The starting design is an antibody Fv that sits across strands and neighbouring helices of MLP-like protein 328 (MLP328) from Arabidopsis thaliana. Nothing here was measured; structures and binding effects alike are computational predictions.

Target sequence: MATSGTYVTEVPLKGSAEKHYKRWRSENHLFPDAIGHHIQGVTIHDGEWDSHGAIKIWNYTCDGKPEVFKERREIDDENMAVTFRGLEGHVMEQLKVYDVIFQFIQKSPDDIICKITMIWEKQNDDMPEPSNYMKFVKSLAADMDDHVLKA

Starting design: VH: EVQLVQSGAEVKKPGSSVKVSCKASGGTFSSYAIGWVRQAPGQGLEWMGGIIPIFGTADYAQKFQGRVTITADESTTTAYMELSGLTSDDTAVYYCAREGDWRYGMDVWGQGTTVTVSS VL: EIVLTQSPDFQSVTPKEKVTITCRASQSIGSSLHWYQQKPDQPPKLLIKYASQSFSGVPSRFSGSGSGTDFTLTINGLEAEDAGTYYCHQSSSLPYTFGPGTKVDIK

Structure prediction before any mutation:
């Protein structure tokens, strides 16, 4: 199996790309209320909720196991994309590179795509590929859809 | 069952340092934050700082930046807080607390360590 | 850093009456607000986590509500054993902070 790679997937969502983007870009404090089975907490380490270069700590449950993750985000307003660059956490014991890009693309007035790109590299050849983390982030985007529509 | 046991009371002179230990038993040590909270006599609670052991680095309240060092030793499941440059204003009870499975509050508290700074 | 304020600073309350304590955050913290009770010479005890979730073993007379910047702890039918100091605490942004506390005495 490959020691590094890029996963890409698209998650169909409803409503406004701008509202979905705002949620992921600026409103991570709403995640525990919206998708609390997945995300139990988000804490600002550095910066503000909406800052490019902000560092945030995520408490989440993946495959029934509680984990913690620290990321630095990059904001690309022109493309409605936010990148979470992995710094520390359980995932970083498996991977030495873990960057996840969420991009929101308006397809029609009520239909959007969340394009998820995951760039990764294993810590060593014995580590599994991060397919479980891709499955996890897909579920975050899909389950957040309902909450954004209701807001 | 998670328990936190702190080191015993200390009497210190101004200008010295104090190092308080917090031994955790039960539960998973590496993924939960350990916070340090102090309380001066008759005063409220002050968060001093905390550490998530798997990260290995600590975060500090601005008031204590430069005077406090917080560390964790996964092999002994023990967190430490060292406060330097003590003054009489540092006389307080110092608590360690586990900041919950999901950082939703401090659900387990140590018994407290009284530090008295007297000239 | 996020400033929490509490109101009132102090209440003296007749047993069986309702106690209301408010906590206001200087910026939105979602629901990452927690409530503690502290009795004299004891460590604080967690009562309400995540704005409204009752911690294990906490009597049903304690409840929490609110989100964003405004939060409330309610004691519905004060008991003598509830005398003490109540603190709010936010875990939305490092550094974490506590409110200044609300002392509740029995009339």
């Amino acid at each position: 199996m490959a020691t590094s790679g890029t996963y890409v997937t698209e998650v169909p969502l409803k409503g406004s790309a701008e509202k979905h983007y705002k949620r992921w870009r600026s409103e991570n404090h709403l995640f525990p209320d919206a998708i609390g089975h997945h995300i139990q907490g988000v804490t600002i380490h550095d910066g503000e909720w909406d800052s490019h270069g902000a560092i945030k700590i995520w408490n989440y449950t993946c495959d029934g196991k509680p984990e913690v993750f620290k990321e630095r985000r990059e904001i690309d307003d022109e493309n409605m994309a936010v990148t979470f660059r992995g710094l520390e956490g359980h995932v970083m014991e498996q991977l030495k590179v873990y960057d996840v890009i969420f991009q929101f693309i308006q397809k029609s007035p009520d239909d959007i795509i969340c394009k998820i790109t995951m760039i990764w590299e294993k810590q060593n050849d014995d580590m599994p590929e991060p397919s479980n983390y891709m499955k996890f982030v897909k579920s975050l985007a899909a389950d957040m859809d309902d909450h954004v529509l209701k807001a | 069952e998670v328990q936190l046991v702190q080191s015993g009371a200390e009497v210190k002179k101004p200008g010295s340092s104090v190092k308080v230990s917090c031994k955790a038993s039960g539960g998973t040590f590496s993924s939960y934050a350990i916070g340090w909270v102090r309380q001066a006599p008759g005063q409220g609670l002050e968060w001093m700082g905390g550490i998530i052991p798997i990260f290995g680095t600590a975060d500090y309240a601005q008031k204590f930046q430069g005077r406090v060092t917080i560390t964790a030793d996964e092999s002994t499941t023990t967190a430490y807080m060292e406060l330097s440059g003590l003054t009489s204003d540092d006389t307080a009870v110092y608590y360690c607390a586990r900041e919950g499975d999901w950082r939703y509050g401090m659900d387990v508290w140590g018994q407290g360590t009284t530090v008295t700074v007297s000239s | 850093e996020i400033v929490l304020t509490q109101s009132p600073d102090f209440q003296s309350v007749t047993p069986k009456e309702k106690v209301t304590i408010t906590c206001r955050a200087s910026q939105s913290i979602g629901s990452s607000l927690h409530w503690y009770q502290q009795k004299p010479d004891q460590p604080p005890k967690l009562l309400i986590k995540y704005a409204s979730q009752s911690f294990s073993g906490v009597p049903s007379r304690f409840s929490g509500s609110g989100s964003g910047t405004d939060f409330t702890l309610t004691i519905n039918g004060l008991e003598a054993e509830d005398a003490g100091t109540y603190y709010c605490h936010q875990s939305s942004s490092l550094p974490y902070t506590f409110g200044p506390g609300t002392k509740v005495d029995i009339k």

Numbering is sequential along each chain. Binder residues are marked heavy or light, and unmarked residues belong to the target. Heavy I52, I54 and F55 cover a patch around the target's V68 and H90, while heavy W102 and Y104 meet the target at Q40. The backbone of light CDR3 hydrogen-bonds with T43 and I44, and light S31 and Y50 touch the target's D33. Each variant is built on and compared with the template, the best design so far.

The variant heavy W102Y/R103W with light S92R is classed as strongly affinity-reducing in the prediction. It has no reliable modelled pose, so contacts cannot explain the result. Light S92 makes a backbone hydrogen bond with I44, and a bulky arginine might disturb that pairing, but the swap is not tested alone.

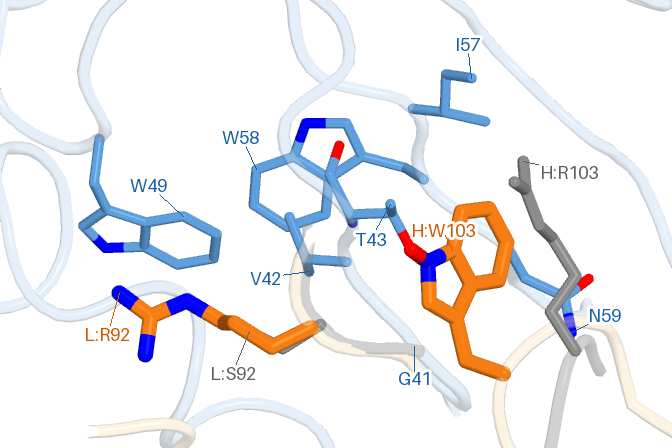
Heavy R103W and light S92R near target T43, W49 and N59, with old side chains gray, new ones orange and target residues blue. Here and below, any dashes link polar atoms that lie close in one sampled model; the description keeps to bonds found in a majority of the models.

With heavy E99Q/W102Y/R103W, predicted affinity holds about steady. Heavy W103 hydrogen-bonds to Q40 and lies against N59 and P66, where arginine had no lasting contact. Heavy Y102, however, only grazes Q40, and heavy position 99 stays out of contact. The gain and loss may offset each other, and the template stays.

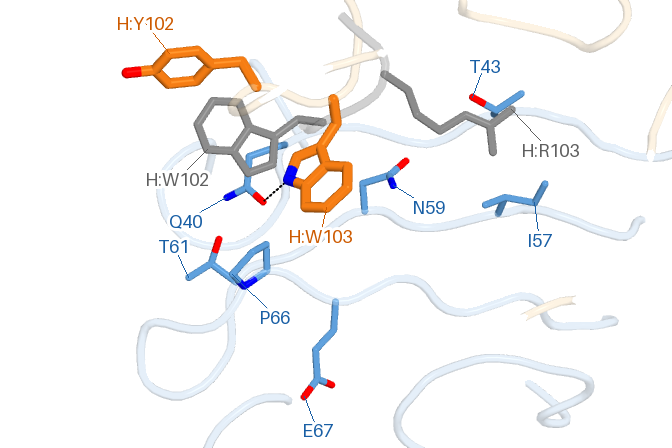
Heavy R103W/W102Y near target Q40, N59 and P66.

When introduced into the template, heavy W102Y/R103W with light S91Y has little effect on predicted binding. Heavy W103 again finds Q40, N59 and P66. Light Y91 merely brushes T43, without the backbone hydrogen bond that serine made, and heavy Y104 stops resting on G41. The added aromatic surface seems only to trade one contact for another.

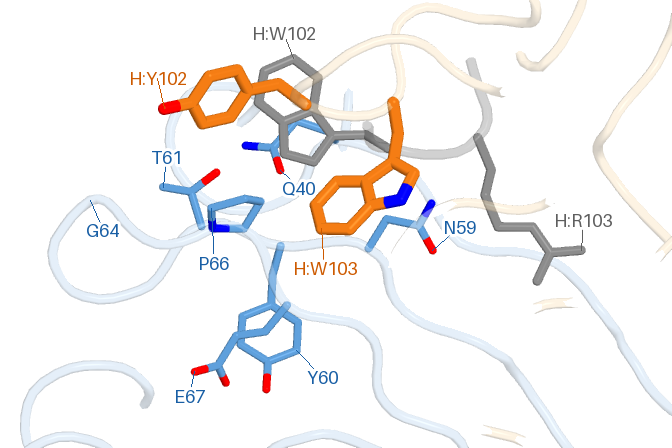
Heavy R103W/W102Y near target Q40, N59, Y60 and P66, with the old binder laid onto the new pose.

The predicted outcome for heavy S30R/D101S/W102Y is a large gain. Heavy R30 forms a salt bridge with E93, and heavy S101 settles against N59, both from positions that had no stable contact. Heavy Y102 keeps the contact with Q40. Nearby, heavy S31 gains a hydrogen bond to H90, and heavy R103 pairs its backbone with that of Q40. Charge pairing and a better-seated loop are both plausible causes, though no single swap can take the credit. This variant becomes the template.

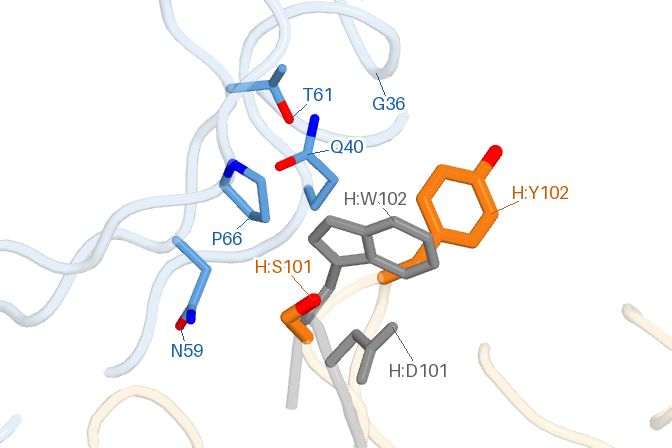
Heavy W102Y/D101S near target Q40, N59 and P66.

Introduced into this template, heavy S101D/R103W produces a loss in predicted binding. Heavy D101 gives up the contact with N59. Heavy W103 reaches N59 but forfeits the arginine's salt bridge with D33 and its hydrogen bonds to the P32 and Q40 backbones. Heavy R103 now has partners it lacked at the start, which probably makes it costlier to replace.

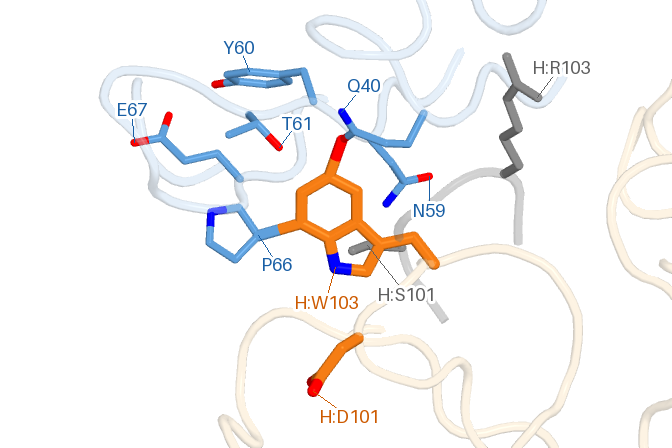
Heavy R103W/S101D near target Q40, N59 and P66, with the old binder laid onto the new pose.

The takeaway for heavy Y104W is that predicted binding deteriorates. The tyrosine fits against G41, V42 and N59, hydrogen-bonding to N59 and to the backbone of the other two. Tryptophan bonds only to the Q40 backbone, and heavy R103 loses its salt bridge with D33. The larger ring, lacking a hydroxyl, appears to suit this polar stretch less well.

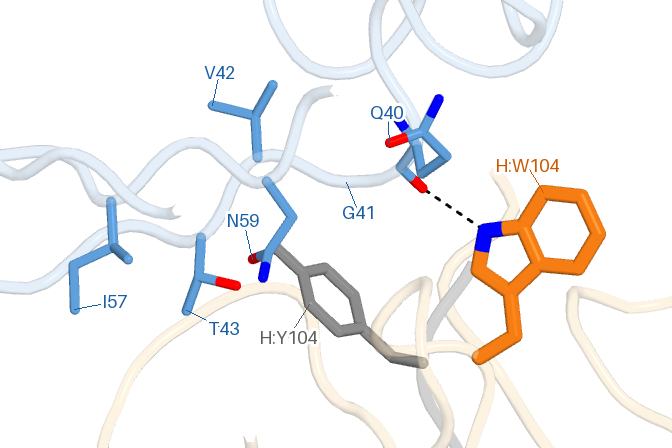
Heavy Y104W near target Q40, G41, V42 and N59.

Heavy T28E with light S93R is classed as affinity-enhancing in the prediction. Light R93 keeps the serine's contact with I44 and adds a salt bridge with E48 and a hydrogen bond to the G47 backbone. Heavy E28 only skims P66 and H90, where threonine had no steady partner. A long, positive side chain suits this acidic loop, although the two swaps are not tested apart. Both enter the template.

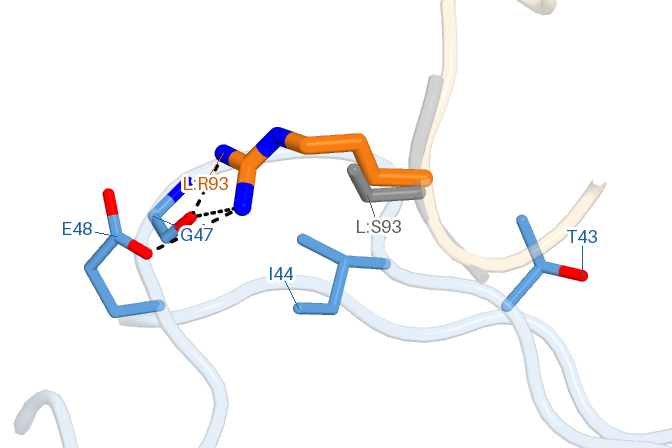
Light S93R near target I44, G47 and E48.

With heavy Y104W and light S32Y, predicted affinity falls. Light Y32 reaches H29 and W49 and hydrogen-bonds to the H29 and V42 backbones, none of which serine did. Heavy W104 lies along G41 to T43 but makes none of the tyrosine's hydrogen bonds, and heavy R103 lets go of P32 and the Q40 backbone. Those losses seem to outweigh the new contacts.

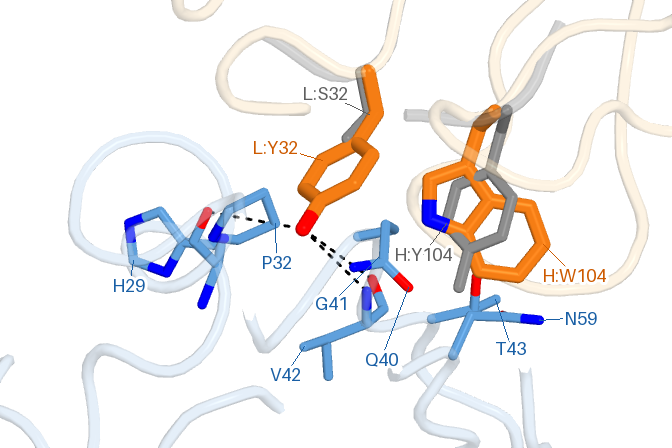
Heavy Y104W and light S32Y near target H29, G41, V42 and N59.

When introduced into the template, light G30S improves predicted binding. Glycine scarcely reaches H29, whereas serine rests against it. A small side chain probably fills a gap here, and it may also make the loop less flexible. The swap is carried forward.

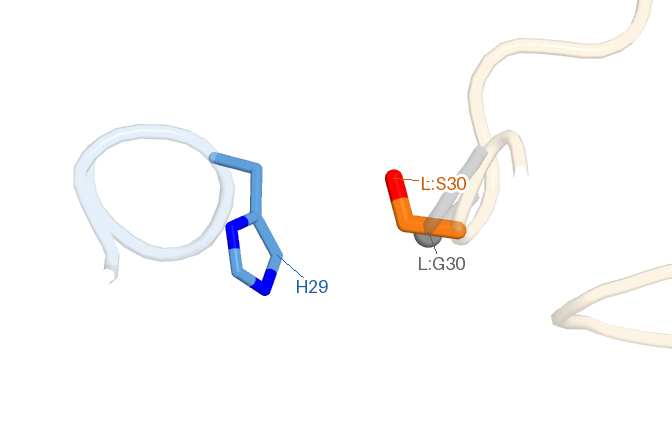
Light G30S near target H29.

Against the template, the predicted outcome for heavy Y104W with light S30Y/S32Y is a wash. Light Y30 extends from H29 to W49, and light Y32 again bonds to the H29 and V42 backbones. Heavy W104 keeps a hydrogen bond to N59 but drops those to G41, V42 and T43. Gains on the light chain may balance losses on the heavy, and none of these swaps is kept.

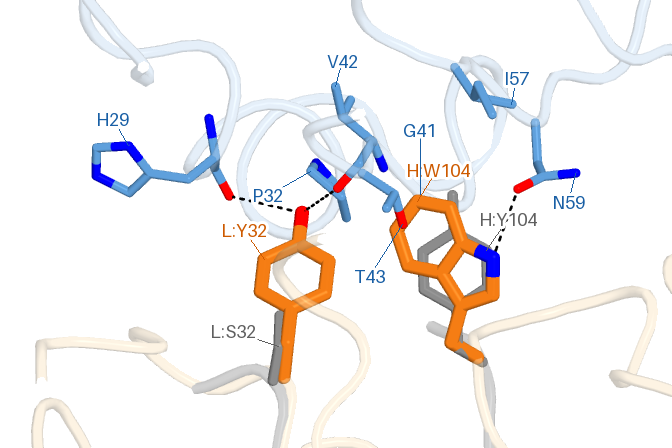
Heavy Y104W and light S32Y near target H29, V42, T43 and N59.

Introduced alone, heavy I54H produces a large loss in predicted binding. Isoleucine sits against H90 and E93. Histidine touches these as well as V68 and G89, and hydrogen-bonds to the H90 backbone. Its neighbours fare worse: heavy R30 loses its salt bridge with E93, heavy S31 its bond to H90, and heavy F55 its contact with G89. The polar ring appears to disrupt an arrangement worth more than the contacts it adds.

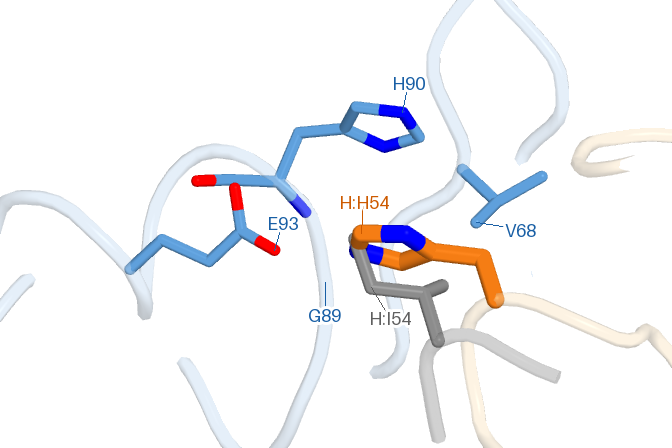
Heavy I54H near target V68, G89, H90 and E93.

For light S31K, the takeaway is that predicted binding improves. Light S31 hydrogen-bonds to D33 in the starting design but has no lasting contact in the current template. Lysine lies against D33 and forms a salt bridge with it, so its reach and positive charge are the likely advantages. The swap joins the template.

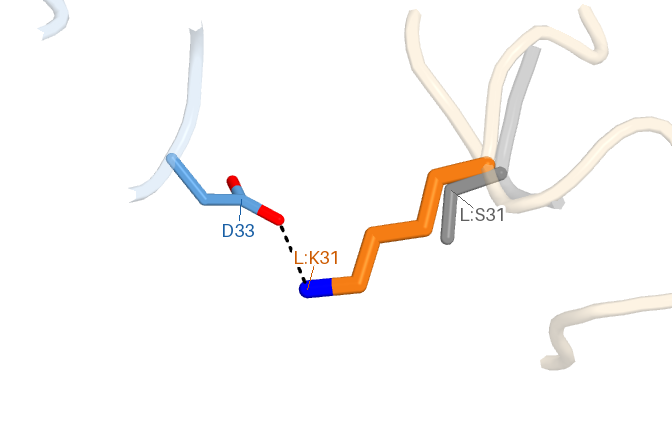
Light S31K near target D33.

On this template, heavy Y104W is classed as affinity-reducing in the prediction. Tryptophan shifts to Q40, giving up the tyrosine's hydrogen bonds to G41, V42 and N59, and heavy R103 comes away from P32. The changes accumulated elsewhere do not seem to relax this site's preference for tyrosine.

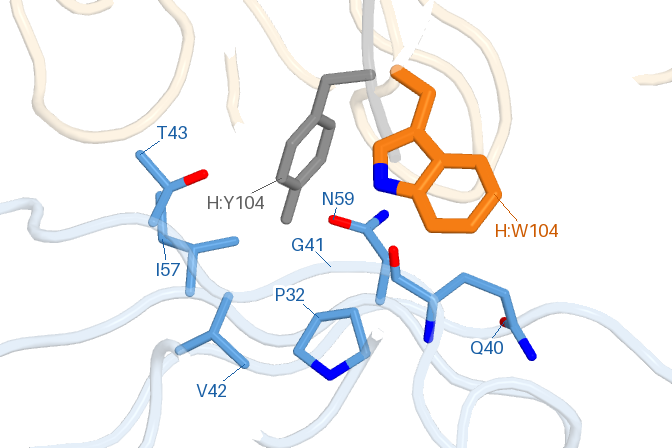
Heavy Y104W near target P32, Q40, G41 and N59.

With heavy S31T/Y104W, predicted affinity falls. Heavy T31 preserves the hydrogen bond to H90 and adds packing against E67 and H90. Heavy W104 covers G41 to T43 and N59 without hydrogen-bonding to them, while heavy S101 loses N59 and heavy R103 loses P32. The result resembles that of heavy Y104W alone, leaving the threonine's own effect unknown.

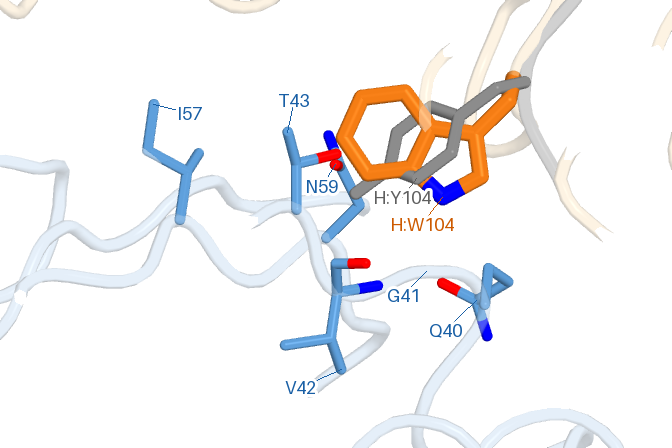
Heavy Y104W near target G41, V42, T43 and N59.

The best design overall carries heavy T28E/S30R/D101S/W102Y and light G30S/S31K/S93R. It is predicted to bind far better than the starting design, and its interface is modelled with confidence.

Final design: VH: EVQLVQSGAEVKKPGSSVKVSCKASGGEFRSYAIGWVRQAPGQGLEWMGGIIPIFGTADYAQKFQGRVTITADESTTTAYMELSGLTSDDTAVYYCAREGSYRYGMDVWGQGTTVTVSS VL: EIVLTQSPDFQSVTPKEKVTITCRASQSISKSLHWYQQKPDQPPKLLIKYASQSFSGVPSRFSGSGSGTDFTLTINGLEAEDAGTYYCHQSSRLPYTFGPGTKVDIK

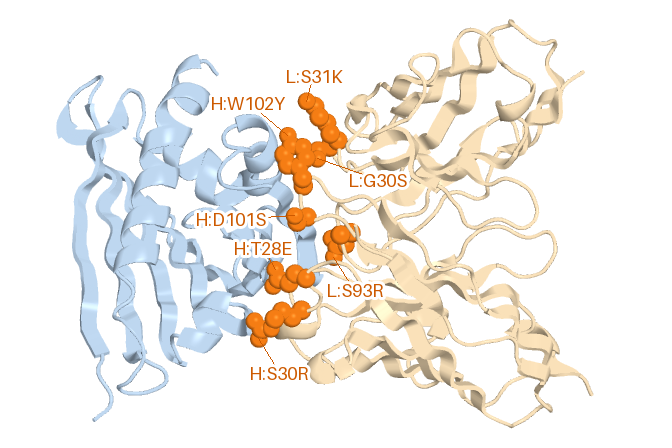
The whole final complex, with the target pale blue, the binder pale orange and side chains that differ from the start as orange spheres.

Against this target, the predictions favor long, positive side chains within reach of its acidic residues: heavy R30 for E93, light R93 for E48, and both heavy R103 and light K31 for D33. They favor hydrophobic side chains at heavy 52, 54 and 55 over the patch around V68 and H90, and tyrosine at heavy 104 to hydrogen-bond with G41, V42 and N59. Small serines fit at heavy 31, heavy 101 and light 30, facing H90, N59 and H29 respectively. Light 91, 92 and 94 hold T43 and I44 through their backbones, and variants with bulkier residues at the first two bring no predicted gain.

The predictions argue against histidine at heavy 54 and against tryptophan at heavy 103 or 104, which appears in no improved variant. Extra contact area tends not to pay when it displaces existing salt bridges and backbone hydrogen bonds.